The target is the regulatory protein RecX from the Patescibacteria group.

Target sequence: MGFENQALDNSFINQPKTAETMEKSTKEEAQQELIEKFGLRKTSDFLLALQQGKIELAEEWLNYIVENKDSFPQYESTWDSWLSDRQKDIEVYKNLKNDGSLEKMEHRTKEEAQQELIEKFGMRKTSDFQLALKQGKIELAEEWLNYVINNKMRFPQYIPTWDSWLKDRQNELAEAKG

Starting binder: MNELELLKEGYKDDDDPDLLYAAAKKYYKEAVKRAKAMGDDSESNEDVKKAKKLYKKFRDYYFDELILIYLFNQ

Here is the predicted structure of the unmutated complex.
Amino acid sequence: MGFENQALDNSFINQPKTAETMEKSTKEEAQQELIEKFGLRKTSDFLLALQQGKIELAEEWLNYIVENKDSFPQYESTWDSWLSDRQKDIEVYKNLKNDGSLEKMEHRTKEEAQQELIEKFGMRKTSDFQLALKQGKIELAEEWLNYVINNKMRFPQYIPTWDSWLKDRQNELAEAKG
Amino acid sequence: MNELELLKEGYKDDDDPDLLYAAAKKYYKEAVKRAKAMGDDSESNEDVKKAKKLYKKFRDYYFDELILIYLFNQ
């Protein structure tokens, strides 16, 4: 079959394929194209770009995905809810940039935030909290949870997730205390 | 691919936690709607119980990967 040889030769990498900017493709191919065009692959990259004040880049990334959503078929059933949340993210960060707040905010990388939690508690994520409770380290688990509570994100689009997550952690802590 | 099949594959390193959580929320919401349409109590319906478990699994993962890490960017 000549198709395999054509794909292996890959000589058309140096030329745009026929008029299509993005064909229906595997998740991997679609993600690679996003990286090549924008340097952004996932929602977390989009959020980081917004935090860095790169509003136009984030908007271009989102618009490209919306215009080419057929290339991401694994998520077709969730696009409306995902898009609504991403549009809210853009609106929040535009307002923060426009009123000068964004440049005054403390910005930590994911690695810096993880390191802080590890240094303070030896714990960074939900499963670490649950393990500490199983090990009888109730006070350490509670200190970690209080730290997370005292530093919670203030953006309204994440409040329902926060409330749901916190309720389960508080129930687990109460159960462990007896 | 329907939401259940996507969610059964689980999370892989190159997956987007935000999109998986959105899929789990939708799947749970639709399971509740189907139970109500059949006249079932959603708390006892087995499909709703399974969907709720998946929702919490991907909620906690999404929280750890996105929400928890970015709590300090205020």

Nothing here was measured in an assay; the structures and all effects on binding are a model's predictions.

The first variant, L6S/L19F/E65S/I67L, leaves predicted binding about level, so the starting design remains the running best. In the binder's second helix, Phe19 lies against target Tyr75 and Trp82 just as leucine did. In the third helix, Ser65 gives up a salt bridge to target Lys110, and Leu67 keeps target Tyr158 but loses Met153. Binder position 6 makes no lasting contact either way.

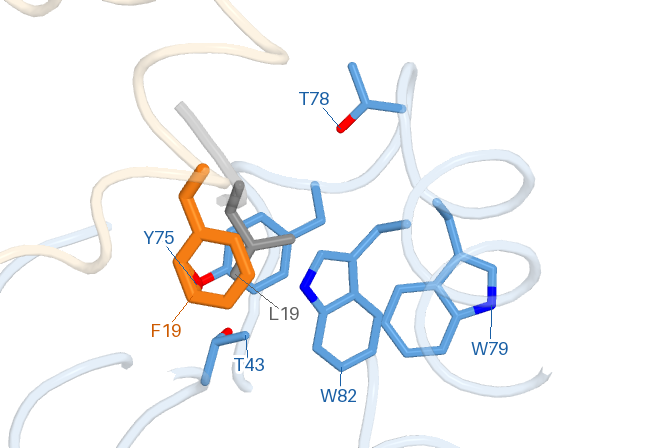
L19F near target Tyr75, Trp79 and Trp82, with the old side chain in gray, the new one in orange and target residues in blue. Throughout, dashed lines are the polar contacts of just the one model drawn; the text follows the consensus of the predictions, so the two can differ.

With D13N, at the end of the first helix, predicted binding is stronger, and this becomes the running best. The residue itself only grazes the target, at Arg41 before and Lys27 after. The pose shifts, however, and in the adjoining binder loop Asp14 gains a backbone hydrogen bond to target Arg41 and a salt bridge to Lys42, while Asp15 hydrogen-bonds to target Tyr75. Removing one charge from a string of aspartates may let the others settle more favorably.

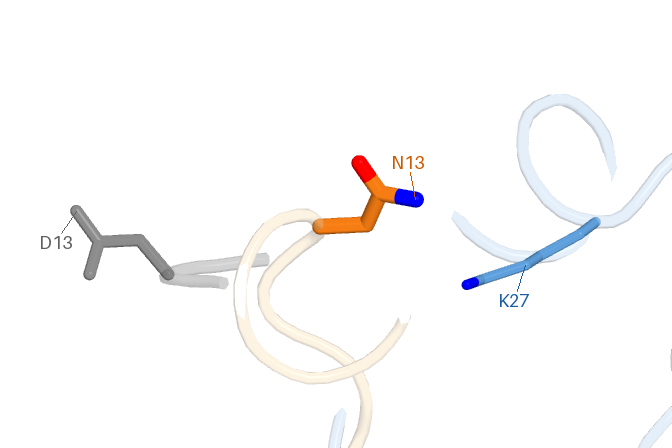
D13N beside target Lys27, with the old binder laid onto the new pose.

D15S/L20F/Y21F/F72Y comes out far behind in the prediction. Binder Ser15 loses the aspartate's bonds to target Lys27 and Tyr75, and Phe20 only brushes that tyrosine, where leucine packed. Binder Phe21 still meets target Thr161 but has no hydroxyl to bond with it. In the binder's tail, residue 72 leaves target Tyr147 for Arg108 and Asn151. The lost polar contacts are a plausible cost, though no substitution is isolated.

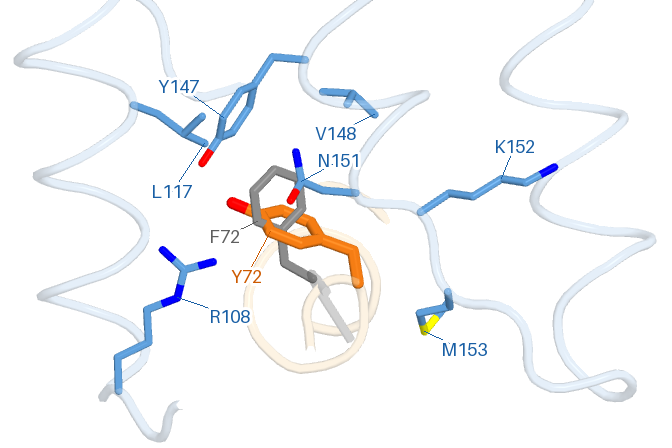
F72Y among target Arg108, Tyr147 and Asn151.

Computed binding goes up with D18S/A22H/Y70H/N73S, and all four substitutions are carried forward. Binder Ser18 trades a salt bridge with target Arg86 for hydrogen bonds to Thr43 and Trp82. Where binder Ala22 touched target Thr78, histidine lies against Trp82 and bonds to Ser81 and Asp85. At the end of the third helix, His70 keeps target Leu47 and Gln51 and adds Tyr93, Met153 and Phe155, while residue 73 moves from the target's Asn151 region to Gln51. Both histidines seem to suit their sites by offering a ring that can pack and hydrogen-bond at once, but the gain belongs to the set.

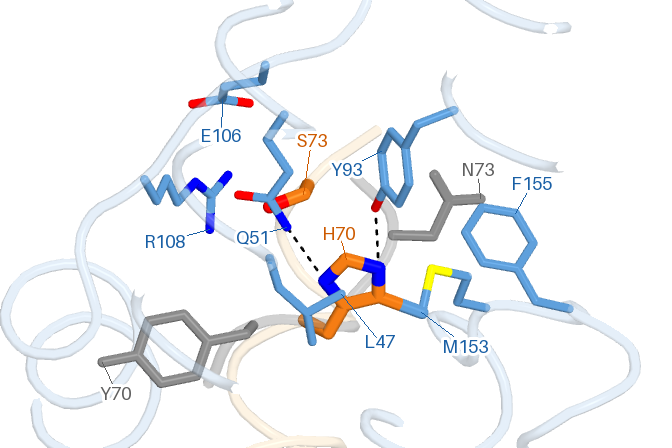
Y70H and N73S with target Leu47, Gln51, Tyr93, Met153 and Phe155.

D14Q/L66P/L71N is predicted to diminish binding and is dropped. Binder Gln14 loses the salt bridges to target Arg41 and Lys42. Proline, which tends to disrupt a helix, replaces a leucine that rested on target Thr43, Leu47 and Tyr158. Binder residue 71 leaves target Asn151, Lys152 and Trp162 to bond with Lys42. The binder docks differently altogether, so these need not be local effects.

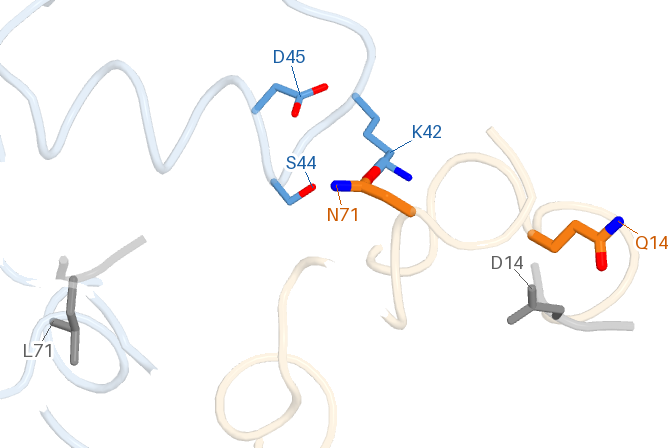
L71N and D14Q near target Lys42, Ser44 and Asp45, with the old binder superposed on the new pose.

For D16Y/R59S/H70Y/F72E, predicted binding is much weaker. The model cannot place this variant reliably, so only the former contacts can be described. Binder Asp16 hydrogen-bonded to target Thr43, Arg59 paired with target Asp168, and His70 bonded to target Gln51 and Tyr93. Binder Phe72 sat against target Ala113, Leu117 and Tyr147, a greasy patch unlikely to welcome glutamate.

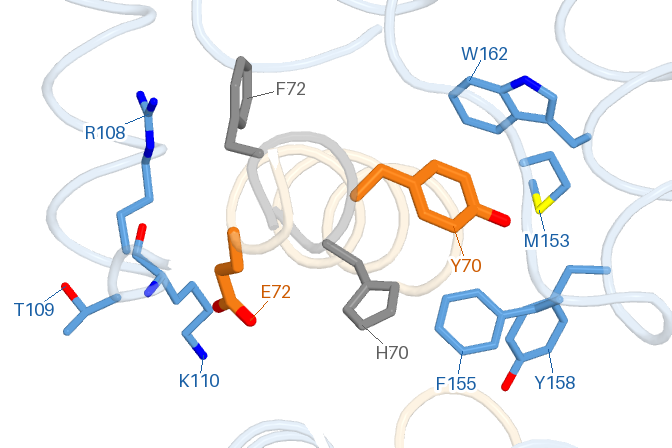
F72E and H70Y with target Arg108, Lys110, Met153 and Tyr158.

Computed binding goes down sharply with K8T/Y11V/S18E/F72K. The two first-helix positions have no stable target contact before or after. Binder Glu18 gains a salt bridge to target Arg86, but loses the serine's hydrogen bonds and approaches the like charge of target Asp85. As the pose shifts, binder Lys72 leaves the phenylalanine's hydrophobic patch for target Asn151. Either new charge could be responsible.

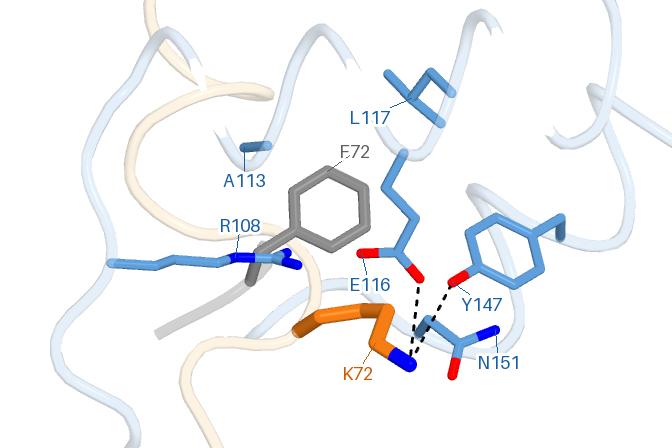
F72K with target Ala113, Leu117, Tyr147 and Asn151.

The variant D16N/S18M/F63E/F72Y falls far behind the running best in the prediction, and no trustworthy pose emerges. Binder Phe63 had nestled against target Val148, Trp162 and Trp165, where burying a carboxylate should be costly. The substitutions at 16 and 18 also alter two hydrogen-bond partners of target Thr43, so the damage may come from more than one site.

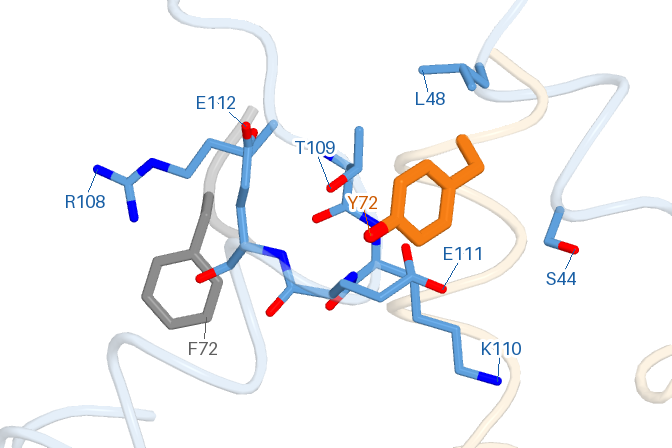
F72Y near target Ser44, Leu48, Arg108 and Lys110, with the variant laid onto the earlier design's pose.

Y21T alone leaves computed binding essentially unchanged and is not kept. The shorter side chain loses the tyrosine's hydrogen bond and packing with target Thr161. The pose adjusts, with binder Ile67 gaining target Trp144 and binder Leu66 losing target Thr43 and Leu47. The tyrosine's contact appears dispensable, or else the rearrangement makes up for it.

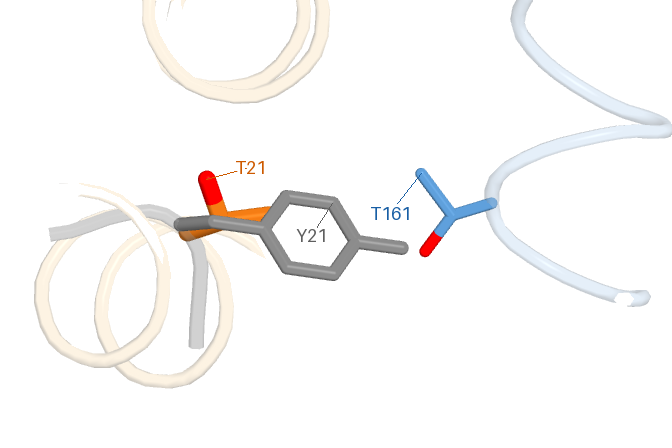
Y21T beside target Thr161.

Predicted binding is weaker for S18H/Y21Q/E65Q/S73N. Binder His18 still touches target Thr43 but lacks the serine's hydrogen bonds to it and to Trp82. Binder Gln21, Gln65 and Asn73 merely skim target Thr161, Lys110 and Gln51, respectively, where their predecessors made polar bonds. Since earlier variants shed the bonds at 21 and 65 with little net effect, positions 18 and 73 are the likelier causes.

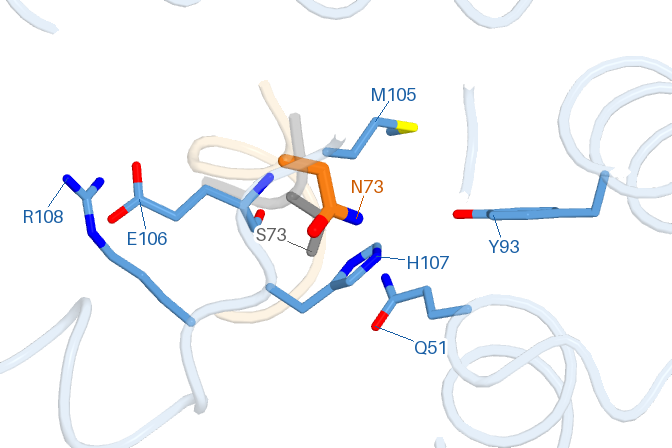
S73N among target Gln51, Met105, Glu106 and His107.

D16S/K57R/Y61G/L71A is predicted to diminish binding greatly. Binder Ser16 keeps a hydrogen bond to the side chain of target Thr43 but loses the one to its backbone. Alanine at 71 cannot reproduce the leucine's packing against target Asn151, Lys152 and Trp162. Binder positions 57 and 61 hold no persistent contact in either form, although glycine could loosen the third helix.

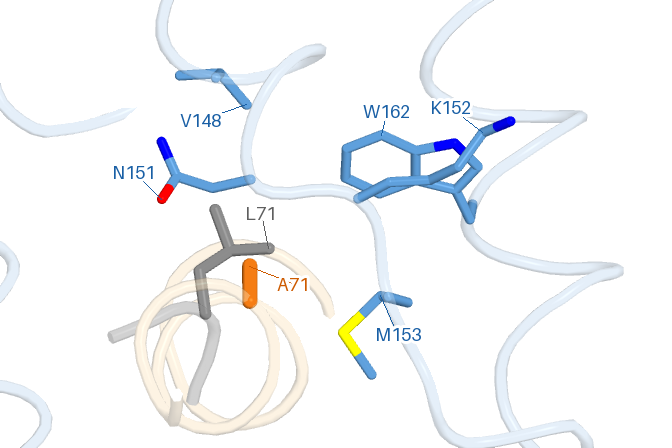
L71A with target Asn151, Lys152, Met153 and Trp162.

With D15F/H22S/I67H, computed binding drops steeply. Binder Phe15 still rests on target Tyr75 but can neither hydrogen-bond to it nor pair with Lys27. Binder Ser22 falls short of the histidine's bonds to target Ser81 and Asp85, and His67 retains target Tyr158 while losing Thr161 and Trp162. Each substitution removes something, and the losses probably add up.

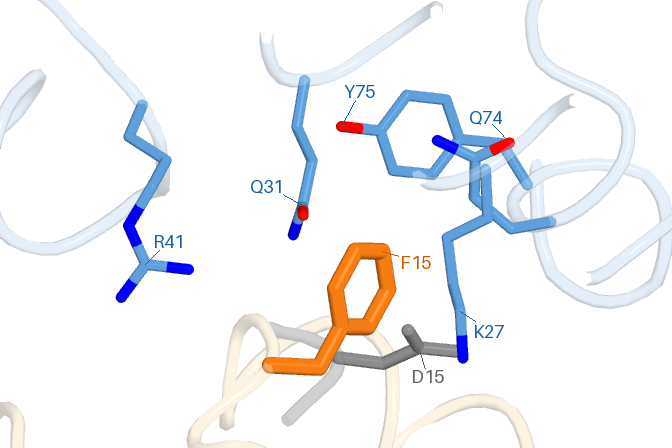
D15F near target Lys27, Arg41 and Tyr75.

F63I/F72L/Q74N comes out ahead in the prediction and becomes the running best. Binder Ile63 stays on target Trp162 and Trp165, exchanging Val148 for Thr161. Binder Leu72 leaves the phenylalanine's patch to lie on target Met153 and bond backbone to backbone with Asn151, while Asn74 loses a backbone bond to target Glu106. In the shifted pose, binder Leu71 takes over target Leu117 and Tyr147, Ile67 reaches target Trp144, and Tyr62 and Glu65 hydrogen-bond to target Arg86 and Ser44. The benefit may come from this reseating of helix and tail more than from any one side chain.

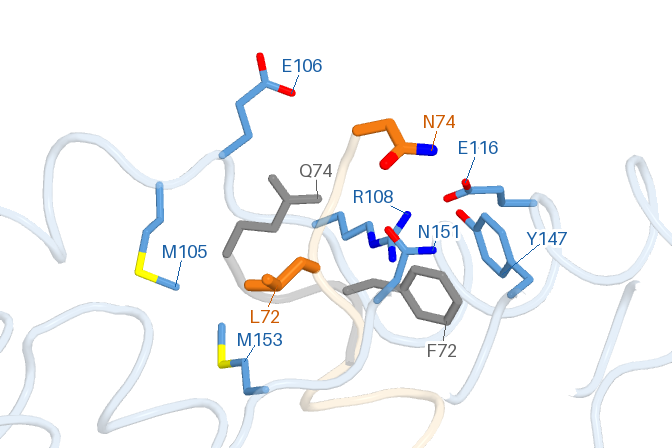
F72L and Q74N with target Glu106, Tyr147, Asn151 and Met153.

D15F/E65D/I67Q/L72V makes predicted binding much weaker. Binder Phe15 again forfeits the aspartate's polar bonds, despite packing against target Lys27, Gln31 and Tyr75. The shorter Asp65 loses the bond to target Ser44, and polar Gln67 keeps target Val148 but not Trp144 or Trp162. Binder Val72 moves from target Asn151 and Met153 over to Leu48, Arg108 and Lys110. The new contacts apparently do not repay those surrendered.

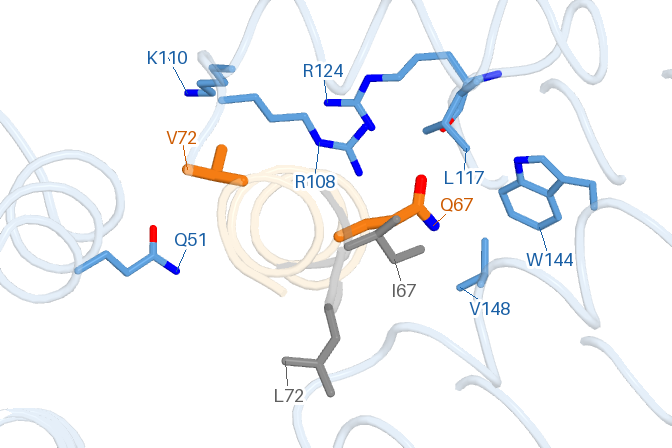
L72V and I67Q near target Arg108, Lys110, Trp144 and Val148, with the old binder overlaid on the new pose.

Computed binding goes far down for I63G/L72V/S73N, and the binder's placement becomes uncertain. Glycine removes the side chain that covered target Trp162 and Trp165 and may also destabilize the helix. That is a reasonable suspect, but binder Leu72 on target Met153 and Ser73, by now bonded to target Glu106, are replaced too.

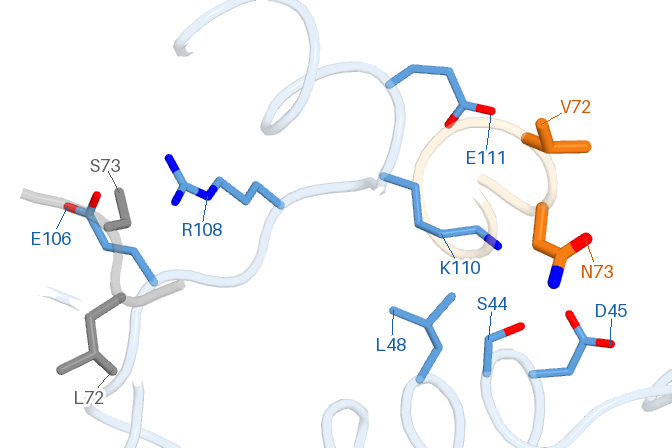
L72V and S73N near target Leu48, Glu106 and Arg108, with the variant superposed on the earlier design's pose.

K56N/L66F/L71R/S73L comes out behind in the prediction. Binder Asn56 loses a salt bridge to target Asp168 and Leu73 loses the hydrogen bond to target Glu106, while Phe66 adds packing with target Met153. Binder Arg71 pairs with target Glu106 and Glu116, but sits near Arg108 and abandons the leucine's contacts with Leu117, Tyr147 and Val148. Those salt bridges may be a poor exchange for hydrophobic packing.

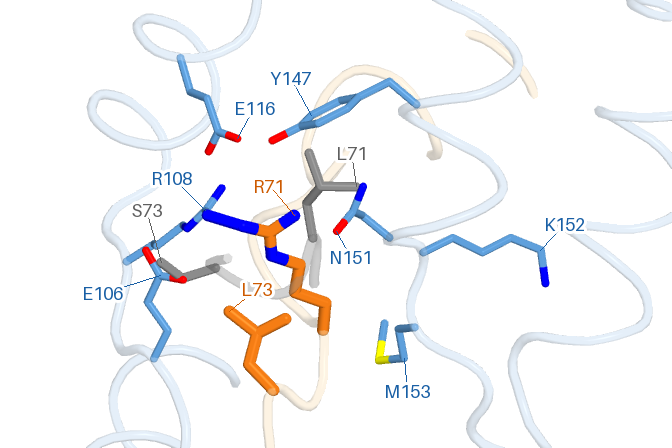
L71R and S73L among target Glu106, Arg108, Glu116 and Asn151.

With H22K/H70Y/S73N, predicted binding is far weaker, and the running best stands. Binder Lys22 forms a salt bridge to target Asp85 but loses the histidine's packing against Trp82. Binder Tyr70 swaps hydrogen bonds with target Tyr93 and the Met153 backbone for ones with Asp89 and Tyr158, and Asn73 bonds to the backbone of target Arg108 instead of to Glu106. The pose shifts, and binder Asp14 loses its salt bridges. With so many contacts simply exchanged, they do not fully explain the size of the drop.

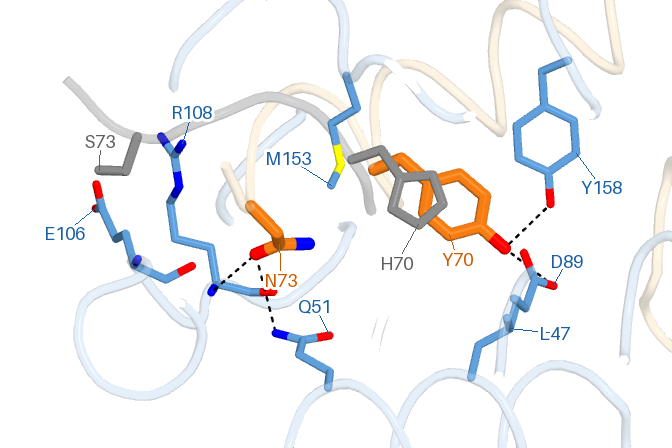
H70Y and S73N with target Asp89, Glu106, Arg108, Met153 and Tyr158.

The best design overall carries D13N/D18S/A22H/F63I/Y70H/F72L/N73S/Q74N. Its predicted binding is much stronger than that of the starting binder, and its interface is modelled with confidence.

Final binder: MNELELLKEGYKNDDDPSLLYHAAKKYYKEAVKRAKAMGDDSESNEDVKKAKKLYKKFRDYYIDELILIHLLSN

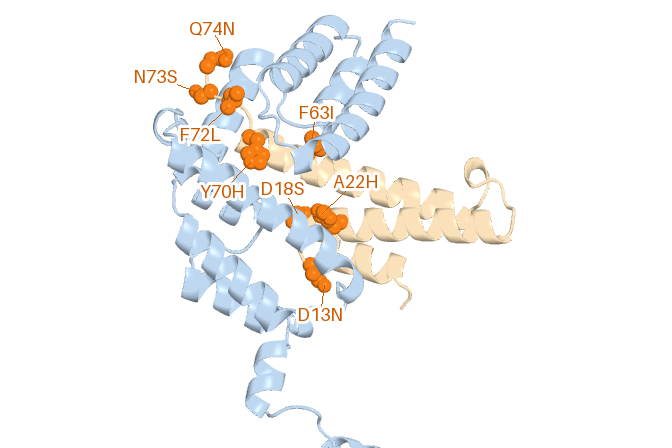
The whole final complex, with the target pale blue, the binder pale orange and side chains that differ from the start as orange spheres.

For this target, the predictions favor an acidic binder loop at positions 14 to 16, facing target Lys27, Arg41, Lys42 and Thr43. Just before it they prefer neutral Asn13, the only gain traced to a single substitution; the other preferences are inferred from combined changes. In the second helix they favor a small hydrogen-bonding serine at 18, a hydrophobic residue at 19 against target Tyr75 and Trp82, and histidine at 22 beside target Ser81, Trp82 and Asp85. Position 21 appears more forgiving.

Along the third helix and tail, they favor hydrophobic side chains at 63 and 67 for target Trp144, Trp162 and Trp165, and leucines at 71 and 72 for target Leu117, Tyr147 and Met153. Histidine suits position 70, next to target Tyr93, and serine is retained at 73, while basic residues at 56 and 59 meet target Asp168. The predictions disfavor variants that strip the loop of its aspartates, put charged, polar or undersized residues at those hydrophobic positions, or introduce glycine or proline into the third helix.